Client: How does a small protein grip a site that combines a strand's backbone hydrogen-bonding groups, greasy helical surface and acidic side chains? The target is a gammaproteobacterial 3-oxoacyl-ACP reductase, and the binder has 65 residues.

Target sequence: MFAAAVDTFGGVDILVNNAGIFIPKPFAEYTEADVDALVGTNLKGFFYPSQAAARIMTAQGHGHIIAITASVALQPDTRVPALLPVLVKGGLNQAVKGLALELAASGVQVNAVAPGIIDTPLHSGNVEGLGALSPSGRTGSPQDVVDAVLYLTDARFVSGVILPVDGGSTAGTWH

Starting binder: MKIVFYLATPKVPHNFEFNVKKEGRKKFILEVFKFFLKVQSEDYSKEELKKAYEEFKEELKKKFQ

Co-folded model of the target and the binder:
């Protein structure tokens, strides 16, 4: 994995791991296909690319793994029935901390950005209703997520952090 | 800076592997993240997704290499 980056550039400085899909459903409605999809995409999509990057980065003595997770995995909300993503992405949030600790002595940082509800270019028209899931009454933008990633790329003494980009949705009870 | 942006969808995972100057990092990360949001929100076949990845990769090469 990353053979072109190693062959062409001599290594990897940053991995942005944006492995994931989001499948909101009532718990009883999840199918085996849903579970297989999230395990294959989110869990394995974090594990194997991060493992390959970690091997390269530890040999280099530097690097930074930045995972994109989800704010619902920090603080579940019954208005968003999403237990399967909570299970998988919640585990990823803890794995980011564990991997950050394991790789710290090698000069490698590991962090996550946990977005809330973000406007996409192909909205189904549900953006205005989704704003109610934020204390501010609005959704975030792709730029909001990217700004957090950029901060982390330059943050030399930040490791093991799950940075919410959610307009305060996970700060506490706010209804 | 040597940035790998890893995308995983249920059908086809892909890497975007680029050496990006510091001044270009925001634009690079934003373009790849927007592309990800687009392919996540559309019902691409496996073949359509592979084609979209290759076309986008060539676009990134022109902009950032």
């Amino acid at each position: 994995m990353f053979a072109a980056a190693v062959d062409t550039f001599g290594g990897v400085d940053i991995l942005v791991n944006n492995a994931g899909i989001f499948i909101p459903k009532p718990f009883a409605e999840y199918t085996e296909a849903d579970v297989d999809a999230l395990v294959g995409t989110n869990l394995k999509g974090f594990f194997y690319p991060s493992q390959a990057a970690a091997r390269i980065m530890t040999a280099q003595g530097h690097g930074h793994i930045i995972a994109i997770t989800a704010s619902v995995a920090l603080q579940p909300d019954t208005r968003v029935p999403a237990l399967l993503p909570v299970l998988v992405k919640g585990g990823l949030n803890q794995a980011v901390k564990g991997l950050a600790l394991e790789l710290a002595a090698s000069g490698v940082q590991v962090n996550a950005v946990a977005p809330g509800i973000i406007d996409t270019p192909l909205h189904s028209g549900n953006v205005e209703g989704l704003g109610a899931l934020s204390p501010s009454g609005r959704t975030g933008s792709p730029q909001d997520v990217v700004d957090a990633v950029l901060y982390l790329t330059d943050a030399r003494f930040v490791s093991g952090v799950i940075l919410p980009v959610d307009g305060g949705s996970t700060a506490g009870t706010w209804h | 800076m040597k940035i790998v942006f890893y995308l995983a969808t249920p059908k086809v995972p892909h890497n975007f592997e680029f050496n990006v100057k510091k001044e270009g990092r925001k634009k690079f990360i934003l373009e790849v993240f927007k592309f990800f949001l687009k392919v996540q929100s559309e019902d691409y076949s496996k073949e359509e997704l592979k084609k979209a990845y290759e076309e986008f990769k060539e676009e990134l090469k022109k902009k950032f290499q």

Consultant: All structures and outcomes here are predicted rather than measured. The binder's first strand pairs with the target's Ile14 to Asn18, while its first helix lies across the target's Pro142 to Asp154.

Client: Take the binder swap Arg25Glu. This helix arginine hydrogen-bonds to the target's Thr153 and forms a salt bridge with Asp154.

Consultant: The calculation disfavors it. Glutamate loses both links and rests against the target's Leu150. Binder Lys22 picks up Asp154, but that apparently cannot offset placing one acid near another.

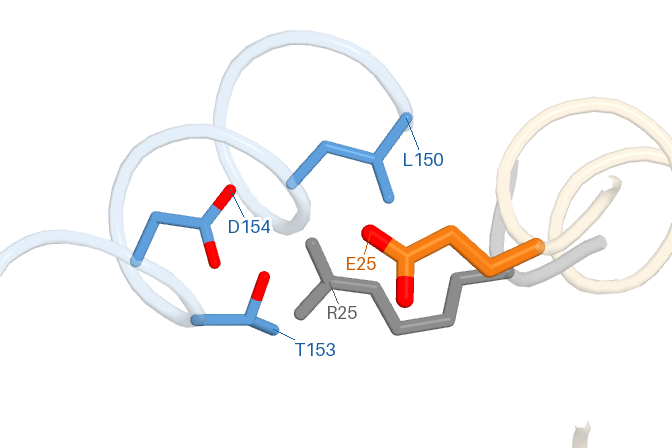
Arg25Glu near the target's Leu150, Thr153 and Asp154, with the old side chain gray, the new one orange and target residues blue. These views use one predicted model apiece and draw its polar contacts as dashes; the description keeps to bonds found in a majority of the models.

Client: What about Phe36Ile, where the helix's ring leans on the target's Asn18?

Consultant: That variant is disfavored. Isoleucine hardly reaches Asn18, and binder Phe5 and Phe33 lose it too, so the ring may organize this cluster.

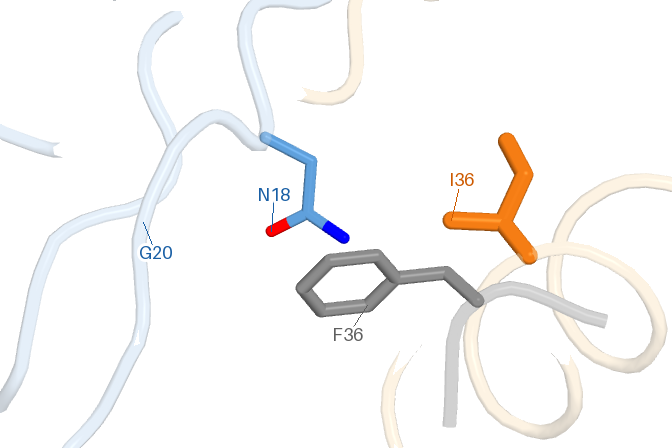
Phe36Ile with the target's Asn18 and Gly20.

Client: His14Ser changes a second-strand residue with no steady target contact.

Consultant: The calculation favors it, making this the best design so far. Serine makes no steady contact either. Binder Phe33 gains the target's Ile68 and binder Tyr6 loses Asn17, so any benefit is probably indirect.

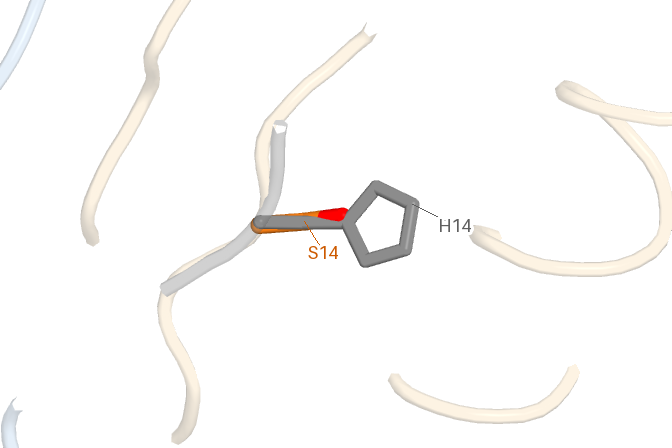
His14Ser, with no target residue close enough to draw.

Client: On that Ser14 design, try Val4Ile. This first-strand valine touches the target's Val12 and Leu15, with backbone bonds to Ile14 and Val16.

Consultant: The prediction is essentially unchanged, so valine stays. Isoleucine keeps those contacts and adds the target's Phe2 and Val6, suggesting room for an extra carbon but little reward.

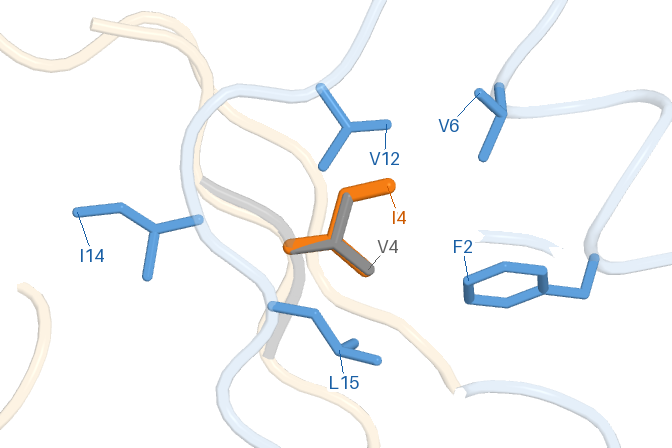
Val4Ile among the target's Phe2, Val6, Val12, Ile14 and Leu15.

Client: And Phe33Val? From the helix, the ring meets the target's Asn18, Ile68, Pro142, Val145 and Val146.

Consultant: It is strongly disfavored. Valine retains only Val146, probably leaving a largely hydrophobic hollow unfilled.

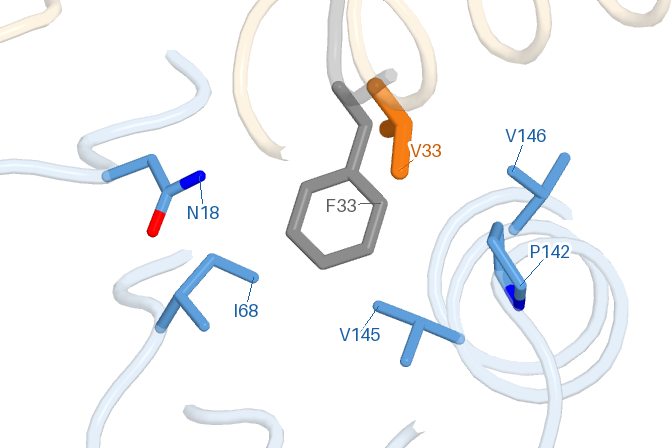
Phe33Val with the target's Asn18, Ile68, Pro142, Val145 and Val146.

Client: Ile3Pro alters a first-strand residue that lies against the target's Ile14.

Consultant: The calculation disfavors this heavily. Proline only grazes the target's Asp13 and Ile14, and backbone bonds vanish from binder Lys2 to Ile14 and binder Ala8 to Gly20. With its constrained ring and no amide hydrogen, proline likely distorts the pairing strand.

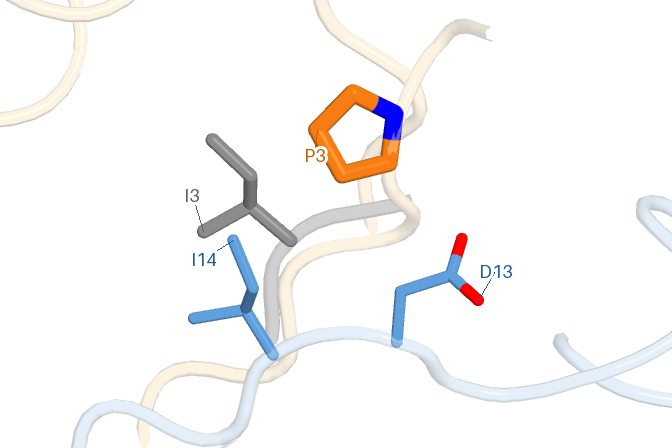
Ile3Pro near the target's Asp13 and Ile14, with the old binder laid onto the new pose.

Client: How does Phe5His fare? That strand phenylalanine contacts the target's Val16 and Asn18.

Consultant: It comes out about level and is not kept. Histidine holds Val16 but loses Asn18, a contact that seems dispensable from this position.

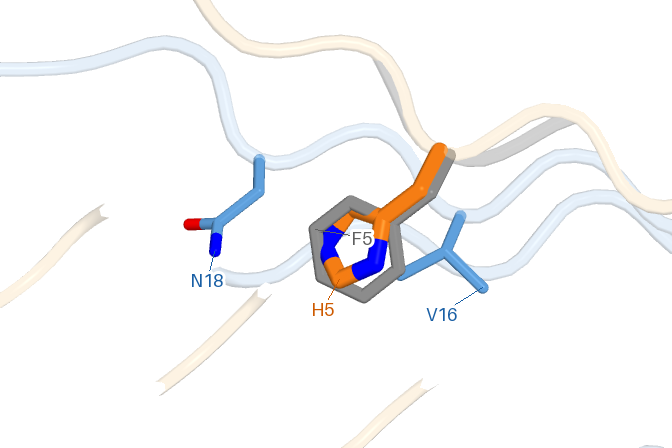
Phe5His beside the target's Val16 and Asn18.

Client: Consider Lys34Arg, where the helix lysine touches the target's Pro142.

Consultant: The calculation has no real preference, and lysine remains. Arginine keeps the charge and merely brushes Pro142, so that contact probably contributes little.

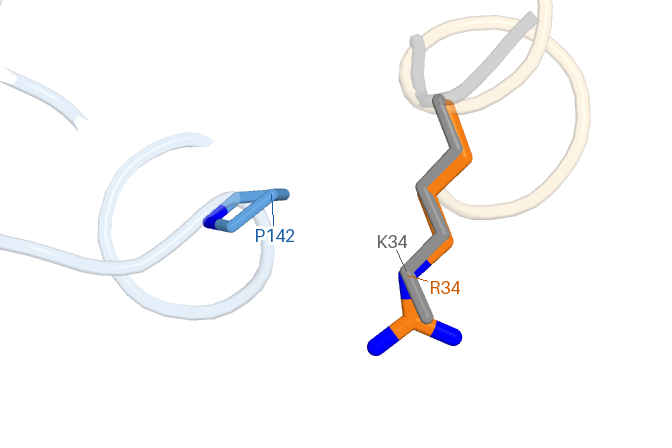
Lys34Arg beside the target's Pro142.

Client: What does Phe5Ile do to the ring's contacts with the target's Val16 and Asn18?

Consultant: Neither favored nor disfavored, it is left behind. Like histidine, isoleucine keeps only Val16, which suggests an aromatic ring is optional here.

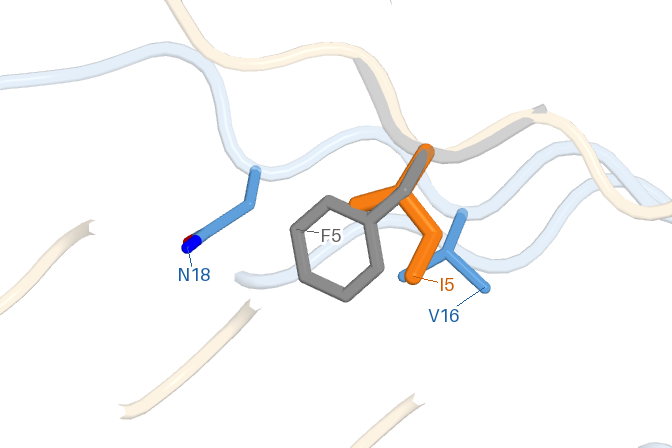
Phe5Ile with the target's Val16 and Asn18.

Client: Now Lys2Trp. This strand lysine touches the target's Val12 and bonds through its backbone to Asp13 and Ile14.

Consultant: There is no appreciable change, so lysine stays. Tryptophan trades Val12 for the target's Phe9 and preserves the backbone bonds, which may matter more than the side chain.

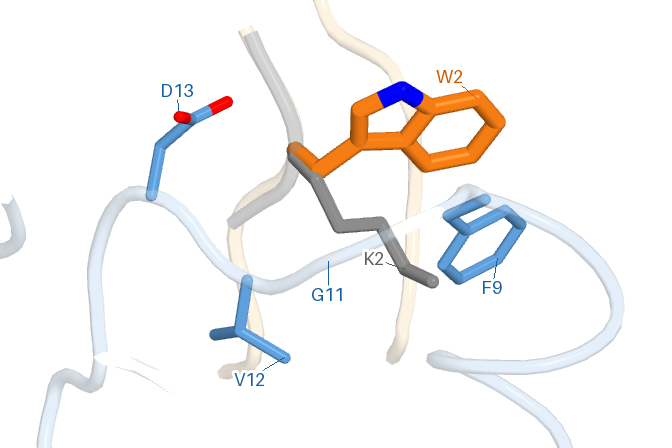
Lys2Trp near the target's Phe9, Gly11, Val12 and Asp13.

Client: What of Val4Phe, replacing the valine that sits against the target's Val12 and Leu15?

Consultant: This one is sharply disfavored. The backbone pairing and Leu15 contact survive, but the ring meets the target's Phe2 and Phe9 and loses Val12. It may fit poorly in the space valine occupies.

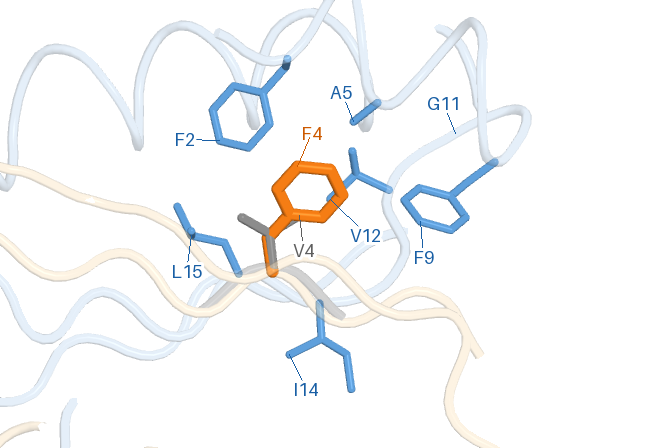
Val4Phe amid the target's Phe2, Ala5, Phe9, Val12 and Leu15.

Client: Glu17Pro is in the second strand, where glutamate only skims the target's Ala5, Val6 and Phe9.

Consultant: It is favored, and joins Ser14 in the best design so far. Proline settles against Ala5 and Phe9. A compact nonpolar ring plausibly suits that patch better than a carboxylate, and it lies outside the strand that pairs with the target.

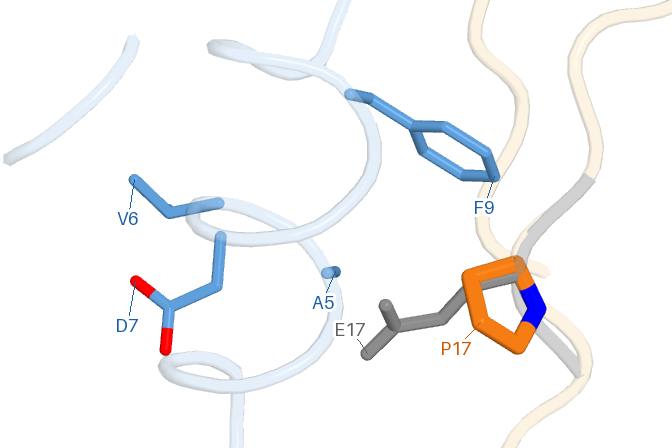
Glu17Pro near the target's Ala5, Val6, Asp7 and Phe9.

Client: With Pro17 in place, try Val4Trp. Valine now touches the target's Phe2, Val12 and Leu15.

Consultant: The calculation rates them about equally, so valine is retained. Tryptophan keeps Val12 and Leu15 and reaches the target's Val6, Pro49, Ala52 and Ala53, while binder Ile3 loses Ile14. The gains and losses may cancel.

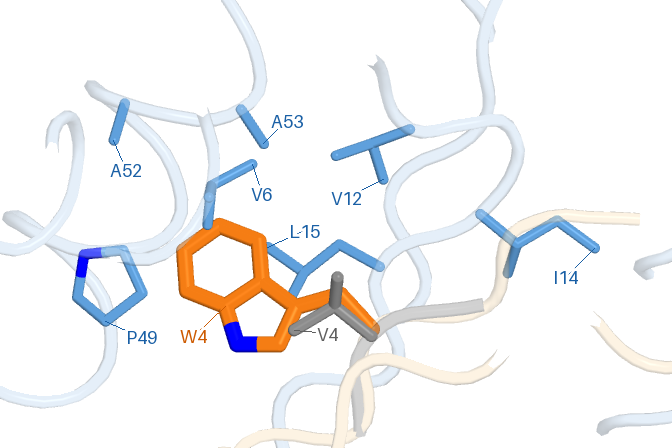
Val4Trp with the target's Val6, Val12, Leu15, Pro49, Ala52 and Ala53.

Client: And Leu7Ile, at a first-strand leucine resting on the target's Asn18?

Consultant: The calculation favors the swap, and Ile7 enters the best design so far. Isoleucine scarcely touches Asn18, though binder Lys2 gains a contact with Asp13. The contacts explain little; perhaps a beta-branched residue steadies the strand.

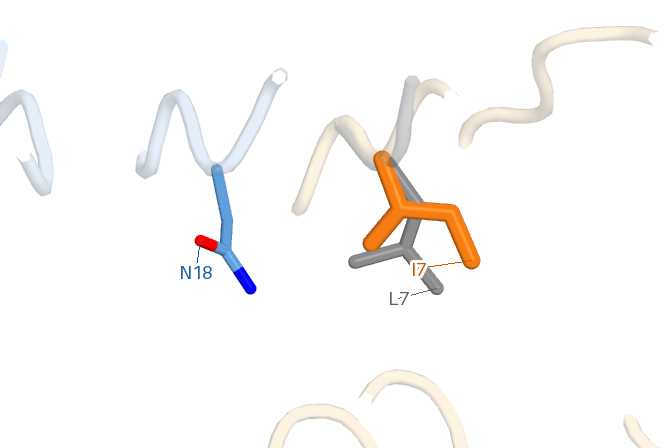
Leu7Ile beside the target's Asn18.

Client: Does Val4Trp behave differently alongside Ile7? Valine still contacts the target's Phe2, Val12 and Leu15.

Consultant: Again it is a draw, and valine stays. Tryptophan keeps those partners and extends to Val6, Pro49, Ala52 and Ala53, but binder Ile3 again loses Ile14. Wider contact brings no clear gain in predicted binding.

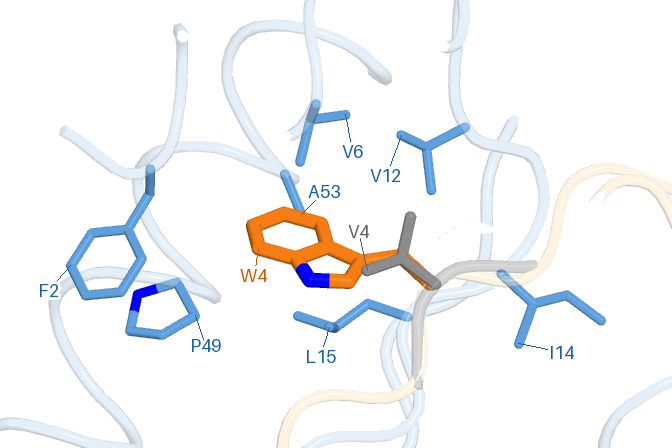
Val4Trp among the target's Phe2, Val6, Val12, Leu15, Pro49 and Ala53.

Client: Ala8Pro sits at the first strand's end, where alanine touches the target's Ala19.

Consultant: The variant is disfavored. Proline adds the target's Asn18, Gly20 and Thr41, yet binder Tyr6 loses Ala19 and binder Arg25 loses its bond to Thr153. The rigid ring may nudge the binder out of position.

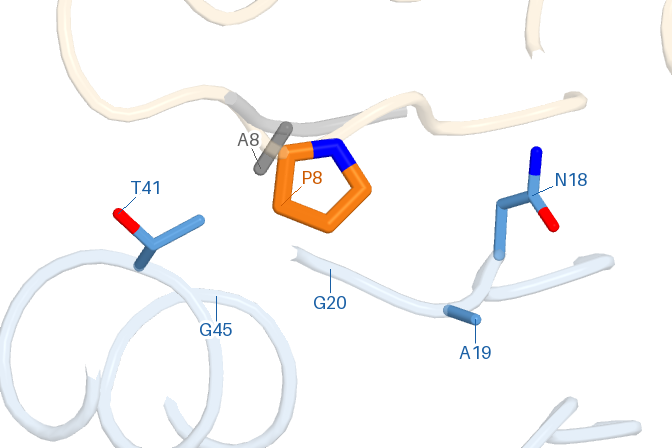
Ala8Pro with the target's Asn18, Ala19, Gly20, Thr41 and Gly45.

Client: What if Ser14His restores histidine where serine has no steady target contact?

Consultant: The calculation disfavors the reversal. Histidine still finds no steady partner, while binder Lys2 loses its packing against Asp13 and binder Arg25 its bond to Thr153. Serine's advantage may lie within the binder's own fold.

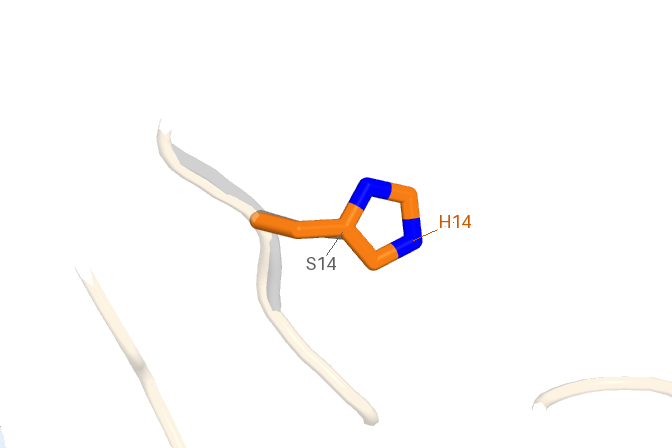
Ser14His, with no target residue near enough to show.

Client: And Val4Tyr, at the valine nestled against the target's Phe2, Val12 and Leu15?

Consultant: It is disfavored. Tyrosine keeps Phe2 and Leu15 and gains the target's Ala5 but, like phenylalanine, loses Val12. Isoleucine and tryptophan both keep Val12, so fit seems to matter more than size.

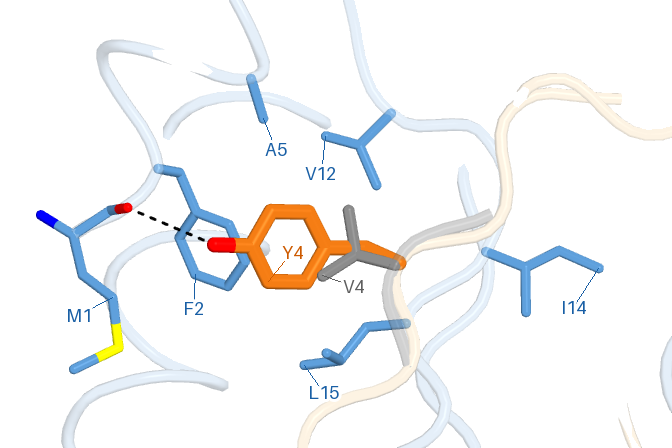
Val4Tyr near the target's Met1, Phe2, Ala5, Val12 and Leu15.

Client: Which design comes out best overall?

Consultant: The one carrying Leu7Ile, His14Ser and Glu17Pro. The calculation favors it greatly over the start, and its predicted interface is confident.

Final binder: MKIVFYIATPKVPSNFPFNVKKEGRKKFILEVFKFFLKVQSEDYSKEELKKAYEEFKEELKKKFQ

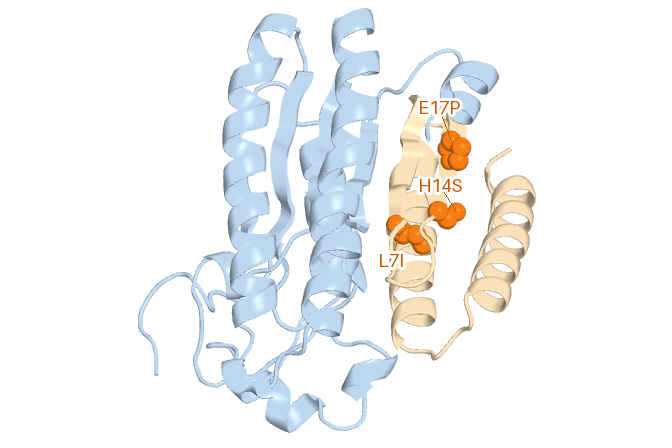
The whole final complex, with the target pale blue, the binder pale orange and side chains that differ from the start as orange spheres.

Client: So what does this target want from a binder?

Consultant: The predictions favor an undistorted strand, with binder Lys2, Val4 and Tyr6 making backbone bonds along the target's Asp13 to Asn18. Position 4 suits valine, isoleucine or tryptophan, all of which reach the target's Val12. Isoleucine is preferred to leucine at 7, while positions 2 and 5 tolerate the alternatives tried.

On the binder's helix, they favor a large hydrophobic ring at 33 between the target's Ile68, Pro142 and Val146, phenylalanine at 36 against Asn18, and arginine at 25 facing Thr153 and Asp154. In the second strand, they favor serine at 14 and proline at 17, the latter against the target's Ala5 and Phe9.

They weigh against proline at binder positions 3 and 8, phenylalanine or tyrosine at 4, histidine at 14, an acid at 25, and smaller branched side chains at 33 and 36.